The target is 6-carboxy-5,6,7,8-tetrahydropterin synthase from bacteria, an enzyme of the pathway that makes 7-deazaguanine compounds such as queuosine. The sequence used here may be one domain of it.

Target sequence: MAAYRVVVEKDYLVFAAGHFITYGDQCEGLHGHNYRARVEVEGELDENSYVFDFVTLKRIMRRLVDEIDHKMLLPLDNPFLELREANGEVEVRYRDRRYVFPRDDVVLLPIPNTTAEMLATYLAGRLKAELAQHGKGNLTALAVEVEESFGQSAWYREPLKP

The site centers on a strand, Glu82 to Ala86, flanked by loop residues Leu76 to Leu81 on one side and Asn87 and Gly88 on the other. Arg103, Leu108 and Pro110 complete it. It mixes greasy leucines with charged side chains: Glu82, Arg84 and Glu85.

The binder is a 79-residue miniprotein. One of its strands (around residues 31 to 37) runs along the target strand, followed by a loop (38 to 40) and a helix that begins near Met42. A later helix carries residues 77 and 78.

Starting design: GKEEEREYELRMGKLVFRARFREEDGEFEPDPELTFKGGVSMEQYREFIEKIERFYRENRDELSEKEREAFERAIRRLR

The predicted pose of the binder on its target:
Amino acid sequence: MAAYRVVVEKDYLVFAAGHFITYGDQCEGLHGHNYRARVEVEGELDENSYVFDFVTLKRIMRRLVDEIDHKMLLPLDNPFLELREANGEVEVRYRDRRYVFPRDDVVLLPIPNTTAEMLATYLAGRLKAELAQHGKGNLTALAVEVEESFGQSAWYREPLKP
Amino acid sequence: GKEEEREYELRMGKLVFRARFREEDGEFEPDPELTFKGGVSMEQYREFIEKIERFYRENRDELSEKEREAFERAIRRLR
Repeated sequence: MAAYRVVVEKDYLVFAAGHFITYGDQCEGLHGHNYRARVEVEGELDENSYVFDFVTLKRIMRRLVDEIDHKMLLPLDNPFLELREANGEVEVRYRDRRYVFPRDDVVLLPIPNTTAEMLATYLAGRLKAELAQHGKGNLTALAVEVEESFGQSAWYREPLKP
Repeated sequence: GKEEEREYELRMGKLVFRARFREEDGEFEPDPELTFKGGVSMEQYREFIEKIERFYRENRDELSEKEREAFERAIRRLR
């Protein structure tokens, strides 16, 4: 099976983002974190004795992180929120609580809640799609860690072989 | 087809798009809105945007020039 793992952990893989999560029958107040992402890719060696090129991996991860940096993150698949897009704005409601953001400040994410676990899952899914475009048949797994504050992080790991 | 006000409503599952055009004003009032509650997938969300765009394309010859301009603005803001 896979014998090698490459890891990228860089200071620039940080995204400052605002969010709130729904929890039970409640919703957090608006707040944010300076999140950090770390990535691992596992596989066999290719014809050049690499699992995957570090330069390419760093470039991909930086782009993905930059897309959500300095944004308000909203979960598209949340069962408790109501969203309204009108006139270049996004309004989100939870019961009596209402927020309105410029559309350009918002990223709608295909996740049910903006927990560290689901942000890791999101980034992993995006990375998986990118890796597939590089035609790498030697990869066997990937993992993404999202740290929301010092010493508090979540991992998502997924096999890449059917 | 009567011209003083025209209302448009498109639906797909939980997703609803509403627009009301007033010919007298040459604009939608209130601003067109896309709403949903209780979560949707990204695929459903994108598919619905495409449905709105297709509706416009298929019907644009029946719209006034002012209405076409207003729809194009609204669609641009959804992207």

Nobody has measured binding here; every structure and every outcome below comes from a structure prediction model. Each round changes the best design so far, which at first is the starting design. Try to guess each answer before reading it.

## Round 1: Tyr45Gln

Q: Binder Tyr45, on the helix, packs against target Leu76, Glu85 and Leu108 and hydrogen-bonds to Glu85. Is Tyr45Gln a neutral change as far as binding goes?

A: No, it's predicted to be detrimental, by a wide margin. The model can no longer place the binder reliably, so there are no new contacts to read. A likely reason is that glutamine lacks the aromatic ring that filled the space between the leucines. The best design so far keeps Tyr45.

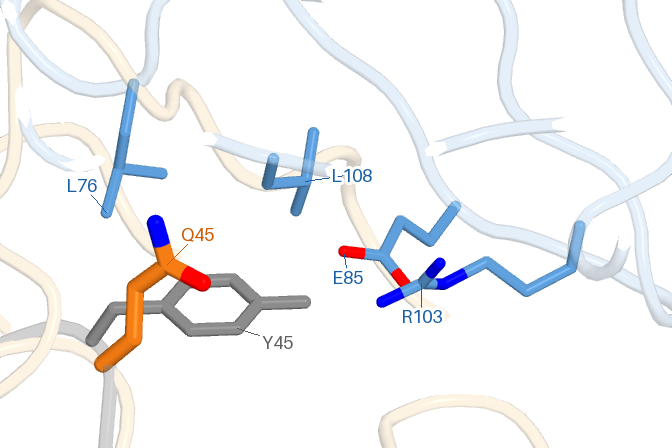
Tyr45Gln laid onto the earlier design's pose, with the old side chain gray, the new one orange, and target Leu76, Glu85, Arg103 and Leu108 blue. The close-ups each come from a single predicted structure, whose polar contacts are dashed; the text counts only contacts that most of the models share.

## Round 2: Phe36Leu/Tyr45Gln

Q: Binder Phe36, on the strand, packs on target Leu76 and Leu83, and its backbone hydrogen-bonds with that of Leu83. Here it changes along with Tyr45, whose contacts are as before. True or false: with Phe36Leu/Tyr45Gln, the binder no longer binds the target as well as the best design so far.

A: True, it is predicted to bind far less well. Again the model settles on no dependable placement. Tyr45Gln alone has the same result, so this round can't show what leucine does at position 36. Both mutations are dropped.

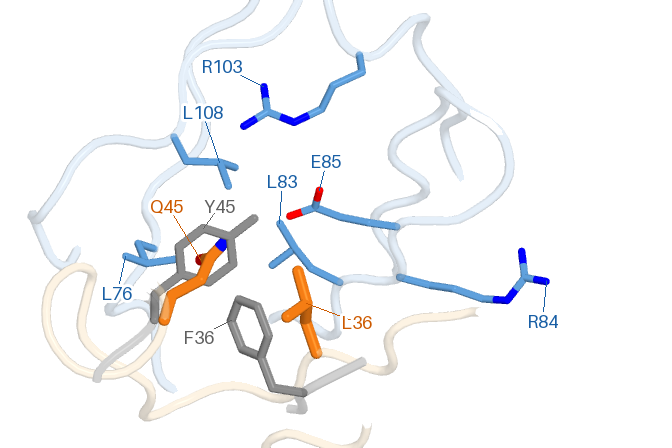
Phe36Leu/Tyr45Gln laid onto the earlier design's pose, near target Leu76, Leu83, Arg84, Glu85, Arg103 and Leu108.

## Round 3: Asp31Val

Q: Binder Asp31, at the start of the strand, packs on target Asn87 and hydrogen-bonds to it. Does Asp31Val leave the binding affinity of the binder intact?

A: No, predicted affinity actually increases, a plain gain. Val31 still packs on Asn87, but the hydrogen bond is gone. Perhaps the uncharged valine gives up its surrounding water more cheaply than aspartate does. Val31 is carried forward.

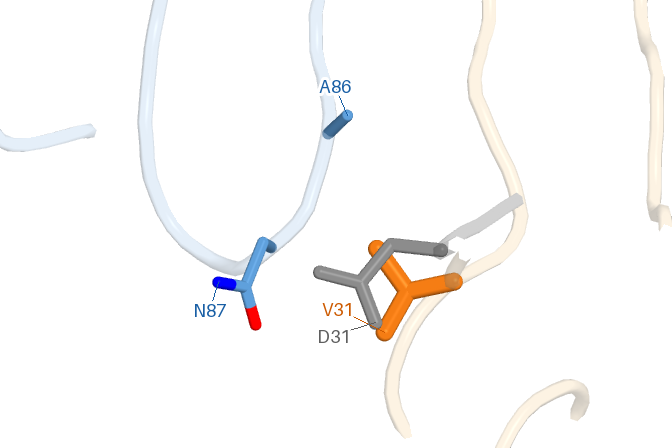
Asp31Val beside target Ala86 and Asn87.

## Round 4: Phe36Met/Val40Ile

Q: Phe36 still packs on target Leu76 and Leu83 and pairs with Leu83 through its backbone. Val40, in the binder's loop, packs on Leu76 and shares a backbone hydrogen bond with it. Would Phe36Met/Val40Ile hurt how this binder sticks to the target?

A: Yes, it's predicted to hurt, and badly. The modelled binder loses its well-defined position on the site. Both new side chains are still hydrophobic, so simple polarity doesn't explain the failure, and the pair can't be separated. Phe36 and Val40 stay.

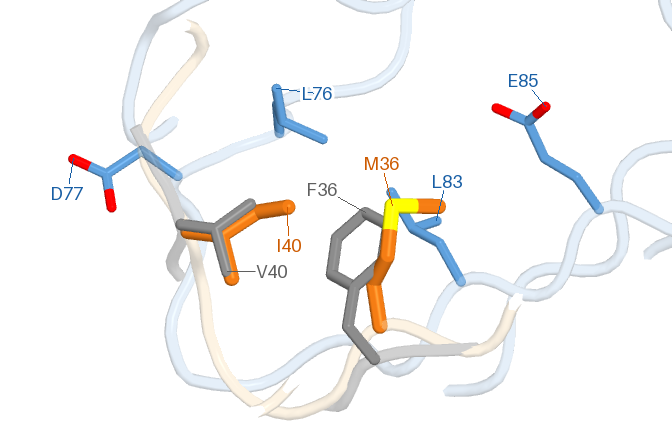
Phe36Met/Val40Ile near target Leu76, Asp77, Leu83 and Glu85.

## Round 5: Gly38Ala/Gly39Pro

Q: The binder's two loop glycines touch the target through their backbones: Gly38 hydrogen-bonds with the backbone of Leu81, and Gly39 with that of Asn78. In the computational model, does Gly38Ala/Gly39Pro tighten or loosen the complex with the target?

A: It loosens the complex, severely. No trustworthy arrangement remains. The likely problem is size, since both mutations add a side chain where there was none, though the round can't say which one matters more. The glycines stay.

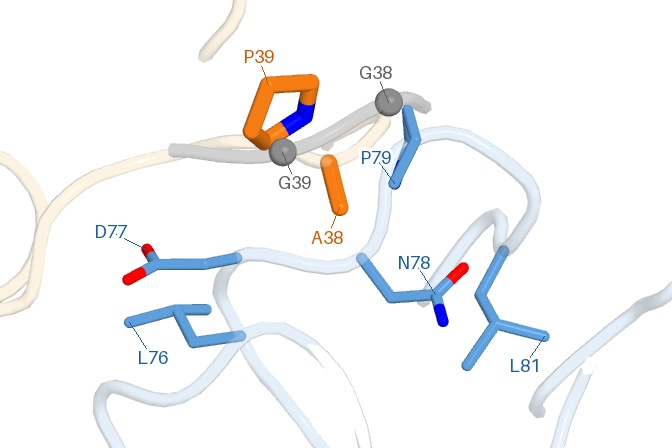
Gly38Ala/Gly39Pro near target Leu76, Asp77, Asn78, Pro79 and Leu81.

## Round 6: Thr35Val/Leu78His

Q: Binder Thr35, on the strand, packs on target Arg84. Leu78, on the later helix, packs on Glu85. Is Thr35Val/Leu78His a neutral change as far as binding goes?

A: No, the model calls it strongly detrimental. Yet Val35 still packs on Arg84 and His78 still packs on Glu85, so the contacts don't explain the drop. Neither mutation can be singled out, and neither is kept.

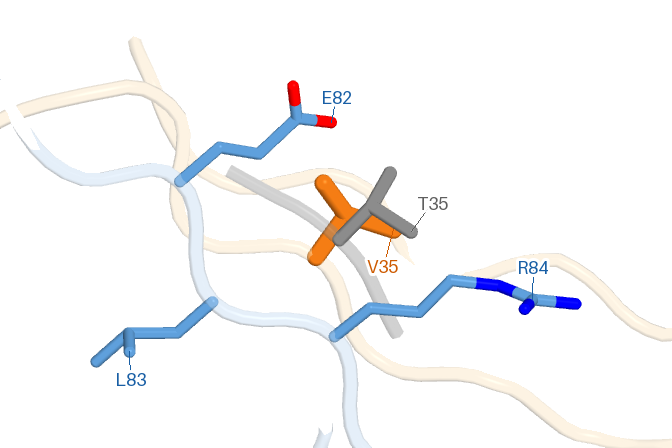
Thr35Val near target Glu82, Leu83 and Arg84.

## Round 7: Phe36Gln

Q: Phe36 changes alone this time, from its place against target Leu76 and Leu83. True or false: with Phe36Gln, the binder no longer binds the target as well as the best design so far.

A: True, it is predicted to bind less well. Gln36 keeps the backbone hydrogen bond with Leu83 and the packing there. Its side chain also hydrogen-bonds to the backbone of Leu76, but no longer packs on that residue. A polar side chain probably suits this leucine-lined spot poorly. Phe36 remains.

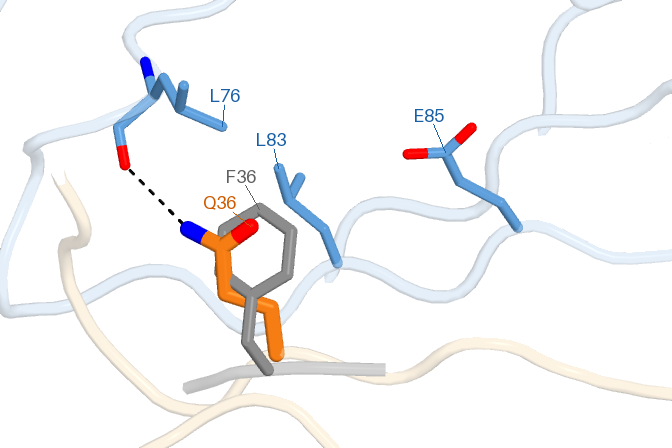
Phe36Gln near target Leu76, Leu83 and Glu85.

## Round 8: Glu33Pro/Lys37Asn

Q: Binder Glu33 forms a salt bridge with target Arg84 and packs on Arg84 and Ala86. Lys37, further along the strand, packs on Glu82. Does Glu33Pro/Lys37Asn leave the binding affinity of the binder intact?

A: No, predicted affinity drops sharply, and the model finds no pose worth trusting. Proline has no charge to offer Arg84, which may be part of the cause, but the two mutations came together. Both are discarded.

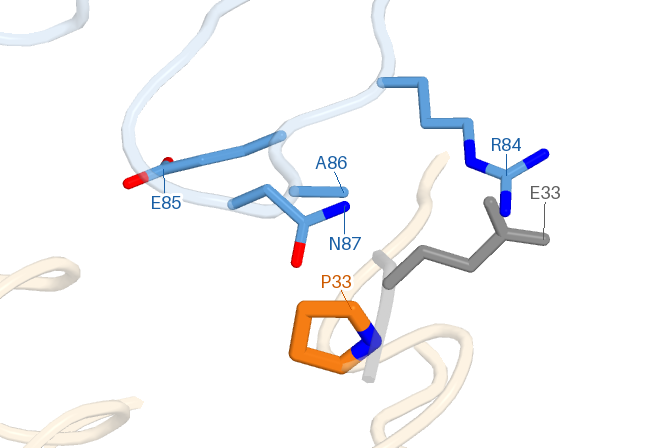
Glu33Pro near target Arg84, Glu85, Ala86 and Asn87.

## Round 9: Glu24Arg/Pro32Val

Q: Binder Glu24, on a neighboring strand, has no lasting contact with the target. Pro32 only grazes Glu85, Ala86 and Asn87. Would Glu24Arg/Pro32Val hurt how this binder sticks to the target?

A: No, it should help, according to the model. Arg24 still has no lasting contact, and Val32 grazes the same three residues. Glu33 even stops packing on Arg84, though their salt bridge holds. The contacts don't account for the gain, and credit can't be divided. Arg24 and Val32 both join the best design so far.

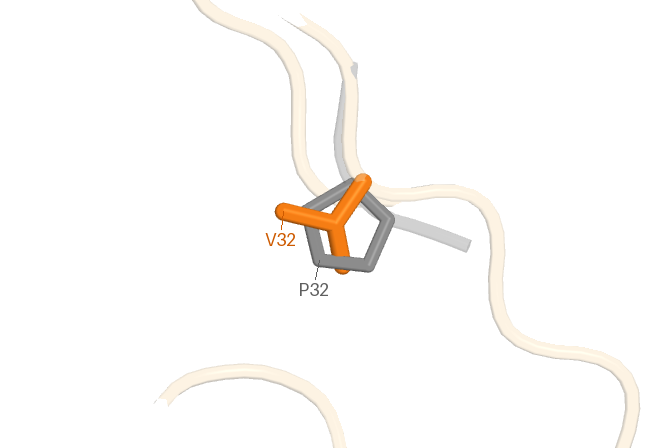
Pro32Val, with no target residue close enough to be drawn.

## Round 10: Glu29Ser

Q: Binder Glu29, on the strand, has no lasting contact with the target. In the computational model, does Glu29Ser tighten or loosen the complex with the target?

A: Neither; the modelled complex is about as good as before. Ser29 makes no lasting contact either, which fits a position that seems to lie outside the interface. Glu29 is kept.

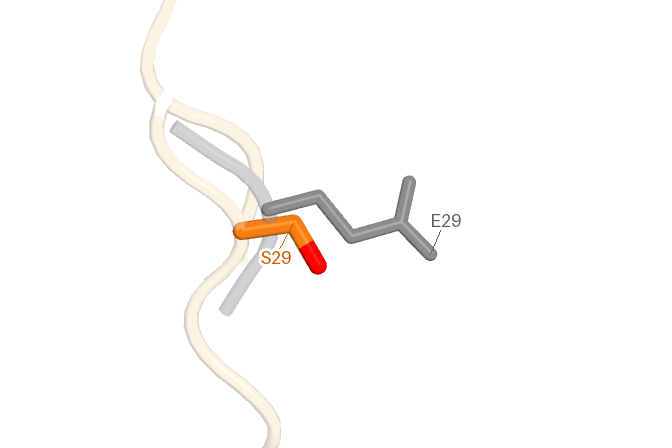
Glu29Ser, with no target residue close enough to be drawn.

## Round 11: Val40Ile/Leu78Val

Q: Val40 packs on target Leu76 and hydrogen-bonds with it through the backbone, while Leu78 packs on Glu85. Is Val40Ile/Leu78Val a neutral change as far as binding goes?

A: No, it's predicted to be detrimental. Ile40 keeps both of its contacts with Leu76, but Val78 loses its hold on Glu85. Valine's shorter side chain may simply not reach, though the pairing leaves some doubt. Val40 and Leu78 stay.

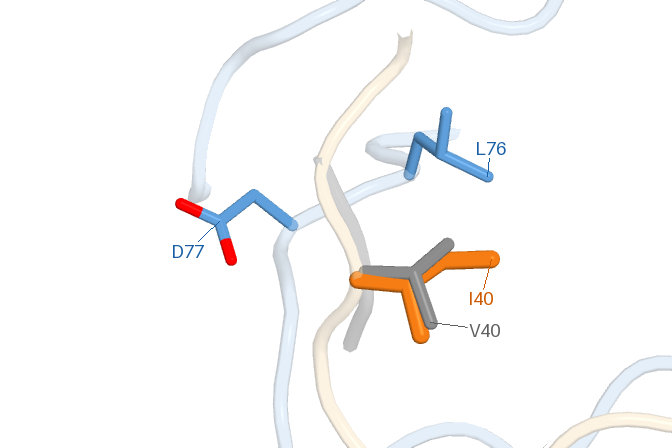
Val40Ile near target Leu76 and Asp77.

## Round 12: Thr35Trp

Q: Thr35 packs on target Arg84. True or false: with Thr35Trp, the binder no longer binds the target as well as the best design so far.

A: False; it is predicted to bind about equally well. Trp35 packs on both Glu82 and Arg84 and adds a hydrogen bond to Glu82. These extra contacts bring no predicted gain, and the model doesn't show why. Thr35 is kept.

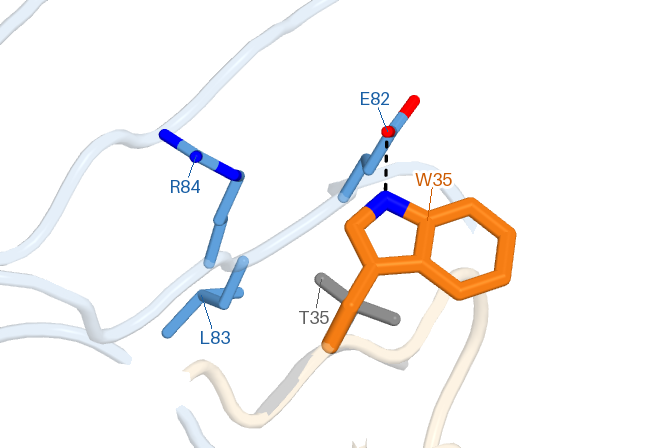
Thr35Trp near target Glu82, Leu83 and Arg84.

## Round 13: Glu33Asp/Val40Ala

Q: Glu33 holds its salt bridge with target Arg84, and Val40 both packs on Leu76 and pairs with it through the backbone. Does Glu33Asp/Val40Ala leave the binding affinity of the binder intact?

A: No, predicted affinity drops. Asp33 keeps the salt bridge and packs on Arg84 and Ala86. Ala40 keeps its backbone hydrogen bond but no longer packs on Leu76, perhaps because alanine is too small. That points toward position 40 without proving it. Both mutations are dropped.

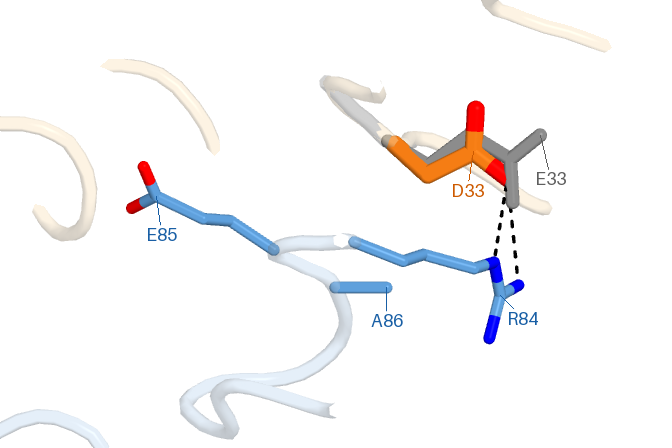
Glu33Asp near target Arg84, Glu85 and Ala86.

## Round 14: Glu33Asn

Q: Glu33 now changes alone, with its salt bridge to target Arg84 at stake. Would Glu33Asn hurt how this binder sticks to the target?

A: Yes, it's predicted to hurt. Asn33 packs on Ala86, but the salt bridge is gone. Asparagine is close to glutamate in polarity but carries no charge, so the lost attraction to Arg84 is the likely reason. Glu33 stays.

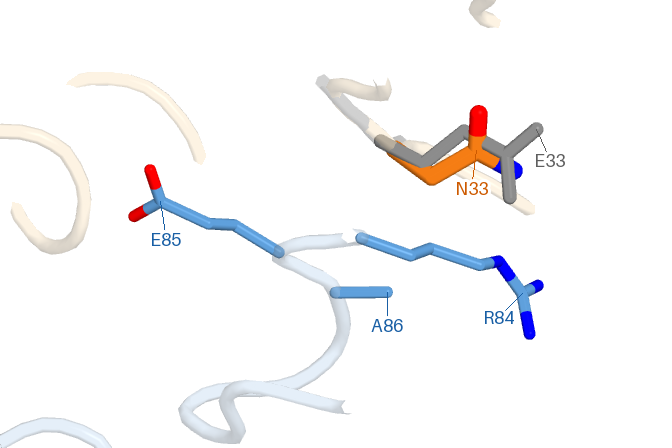
Glu33Asn near target Arg84, Glu85 and Ala86.

## Round 15: Phe36Ile/Arg77Ser

Q: Phe36 packs on target Leu76 and Leu83 and pairs with Leu83 through its backbone. Arg77, on the later helix, packs on Gly88. In the computational model, does Phe36Ile/Arg77Ser tighten or loosen the complex with the target?

A: It tightens the complex, a plain gain. Ile36 keeps its packing and backbone hydrogen bond with Leu83 but gives up Leu76. Ser77 only brushes Gly88 and Arg103. Nearby, Glu33 packs on Arg84 again, and Thr35 shifts from Arg84 to Glu82. Removing a positive charge close to Arg103 may help, but the two mutations aren't separated. Ile36 and Ser77 are carried forward.

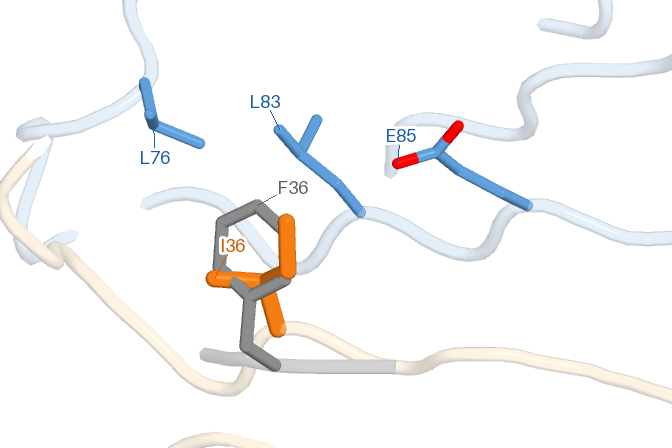
Phe36Ile near target Leu76, Leu83 and Glu85.

## Round 16: Leu34Lys/Gly39Ile

Q: Binder Leu34 and Gly39 both use their backbones, Leu34 to hydrogen-bond with Glu85 and Gly39 with Asn78. Is Leu34Lys/Gly39Ile a neutral change as far as binding goes?

A: No, it's predicted to be highly detrimental, and the model can't fix the binder in place. Isoleucine puts bulk where glycine had none, a plausible cause, but lysine's share is unknown. Leu34 and Gly39 stay.

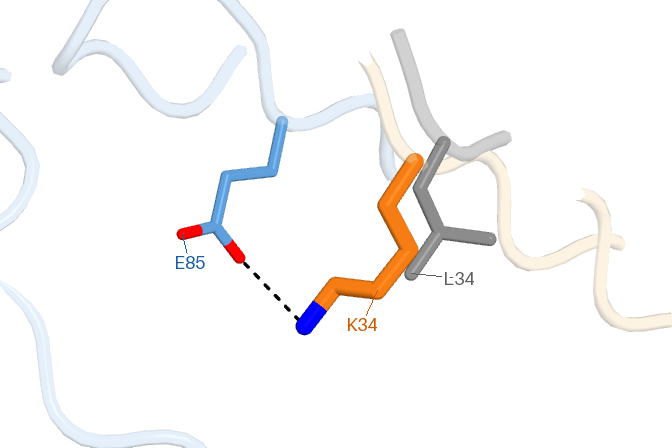
Leu34Lys near target Glu85.

## Where the design ends up

The overall best is the design from Round 15. It carries Glu24Arg, Asp31Val, Pro32Val, Phe36Ile and Arg77Ser, and is predicted to bind far better than the starting design, with a confidently modelled interface.

Final design: GKEEEREYELRMGKLVFRARFRERDGEFEPVVELTIKGGVSMEQYREFIEKIERFYRENRDELSEKEREAFERAIRSLR

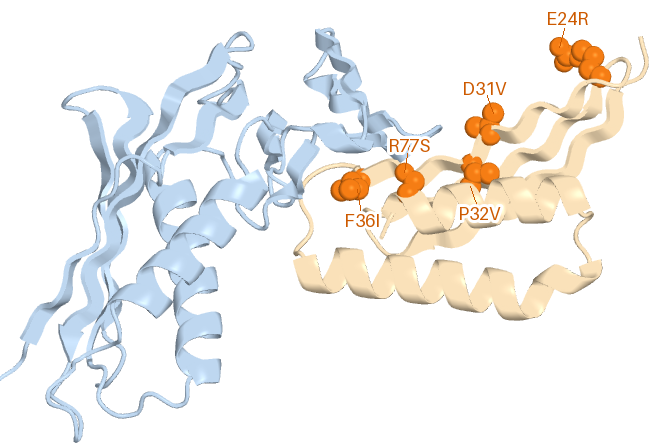
The whole final complex, with the target pale blue, the binder pale orange, and the side chains that differ from the start shown as orange spheres.

## What this target wants from a binder

The predictions favor a binder strand that pairs with the target strand through its backbone, at Leu34 and residue 36, and a loop that continues the pairing. In that loop, glycine looks best at 38 and 39: both rounds that added side chains there fail badly, though always as pairs.

Position 45 wants tyrosine, which offers an aromatic ring and a hydrogen bond to Glu85. Position 33 wants a negative charge for Arg84. Asparagine alone is worse, while aspartate keeps the salt bridge but was tried only alongside Val40Ala. Position 36 wants a hydrophobic side chain. Isoleucine arrives in a winning pair and polar glutamine loses alone, but leucine and methionine appear only in failed pairs, so not every greasy residue is proven safe.

Valine at 40 and leucine at 78 are the safer choices, since their replacements appear only in losing pairs. Valine beats aspartate at 31. Position 35 accepts threonine or tryptophan, and 29 tolerates serine. Met42 packs on Leu76 and Pro110 but is never tested.

Above all, the predictions advise against bulk at the loop glycines, loss of the ring at 45 and loss of the charge at 33. They also warn against counting contacts: Thr35Trp adds some without a gain, and Asp31Val loses a hydrogen bond yet comes out ahead.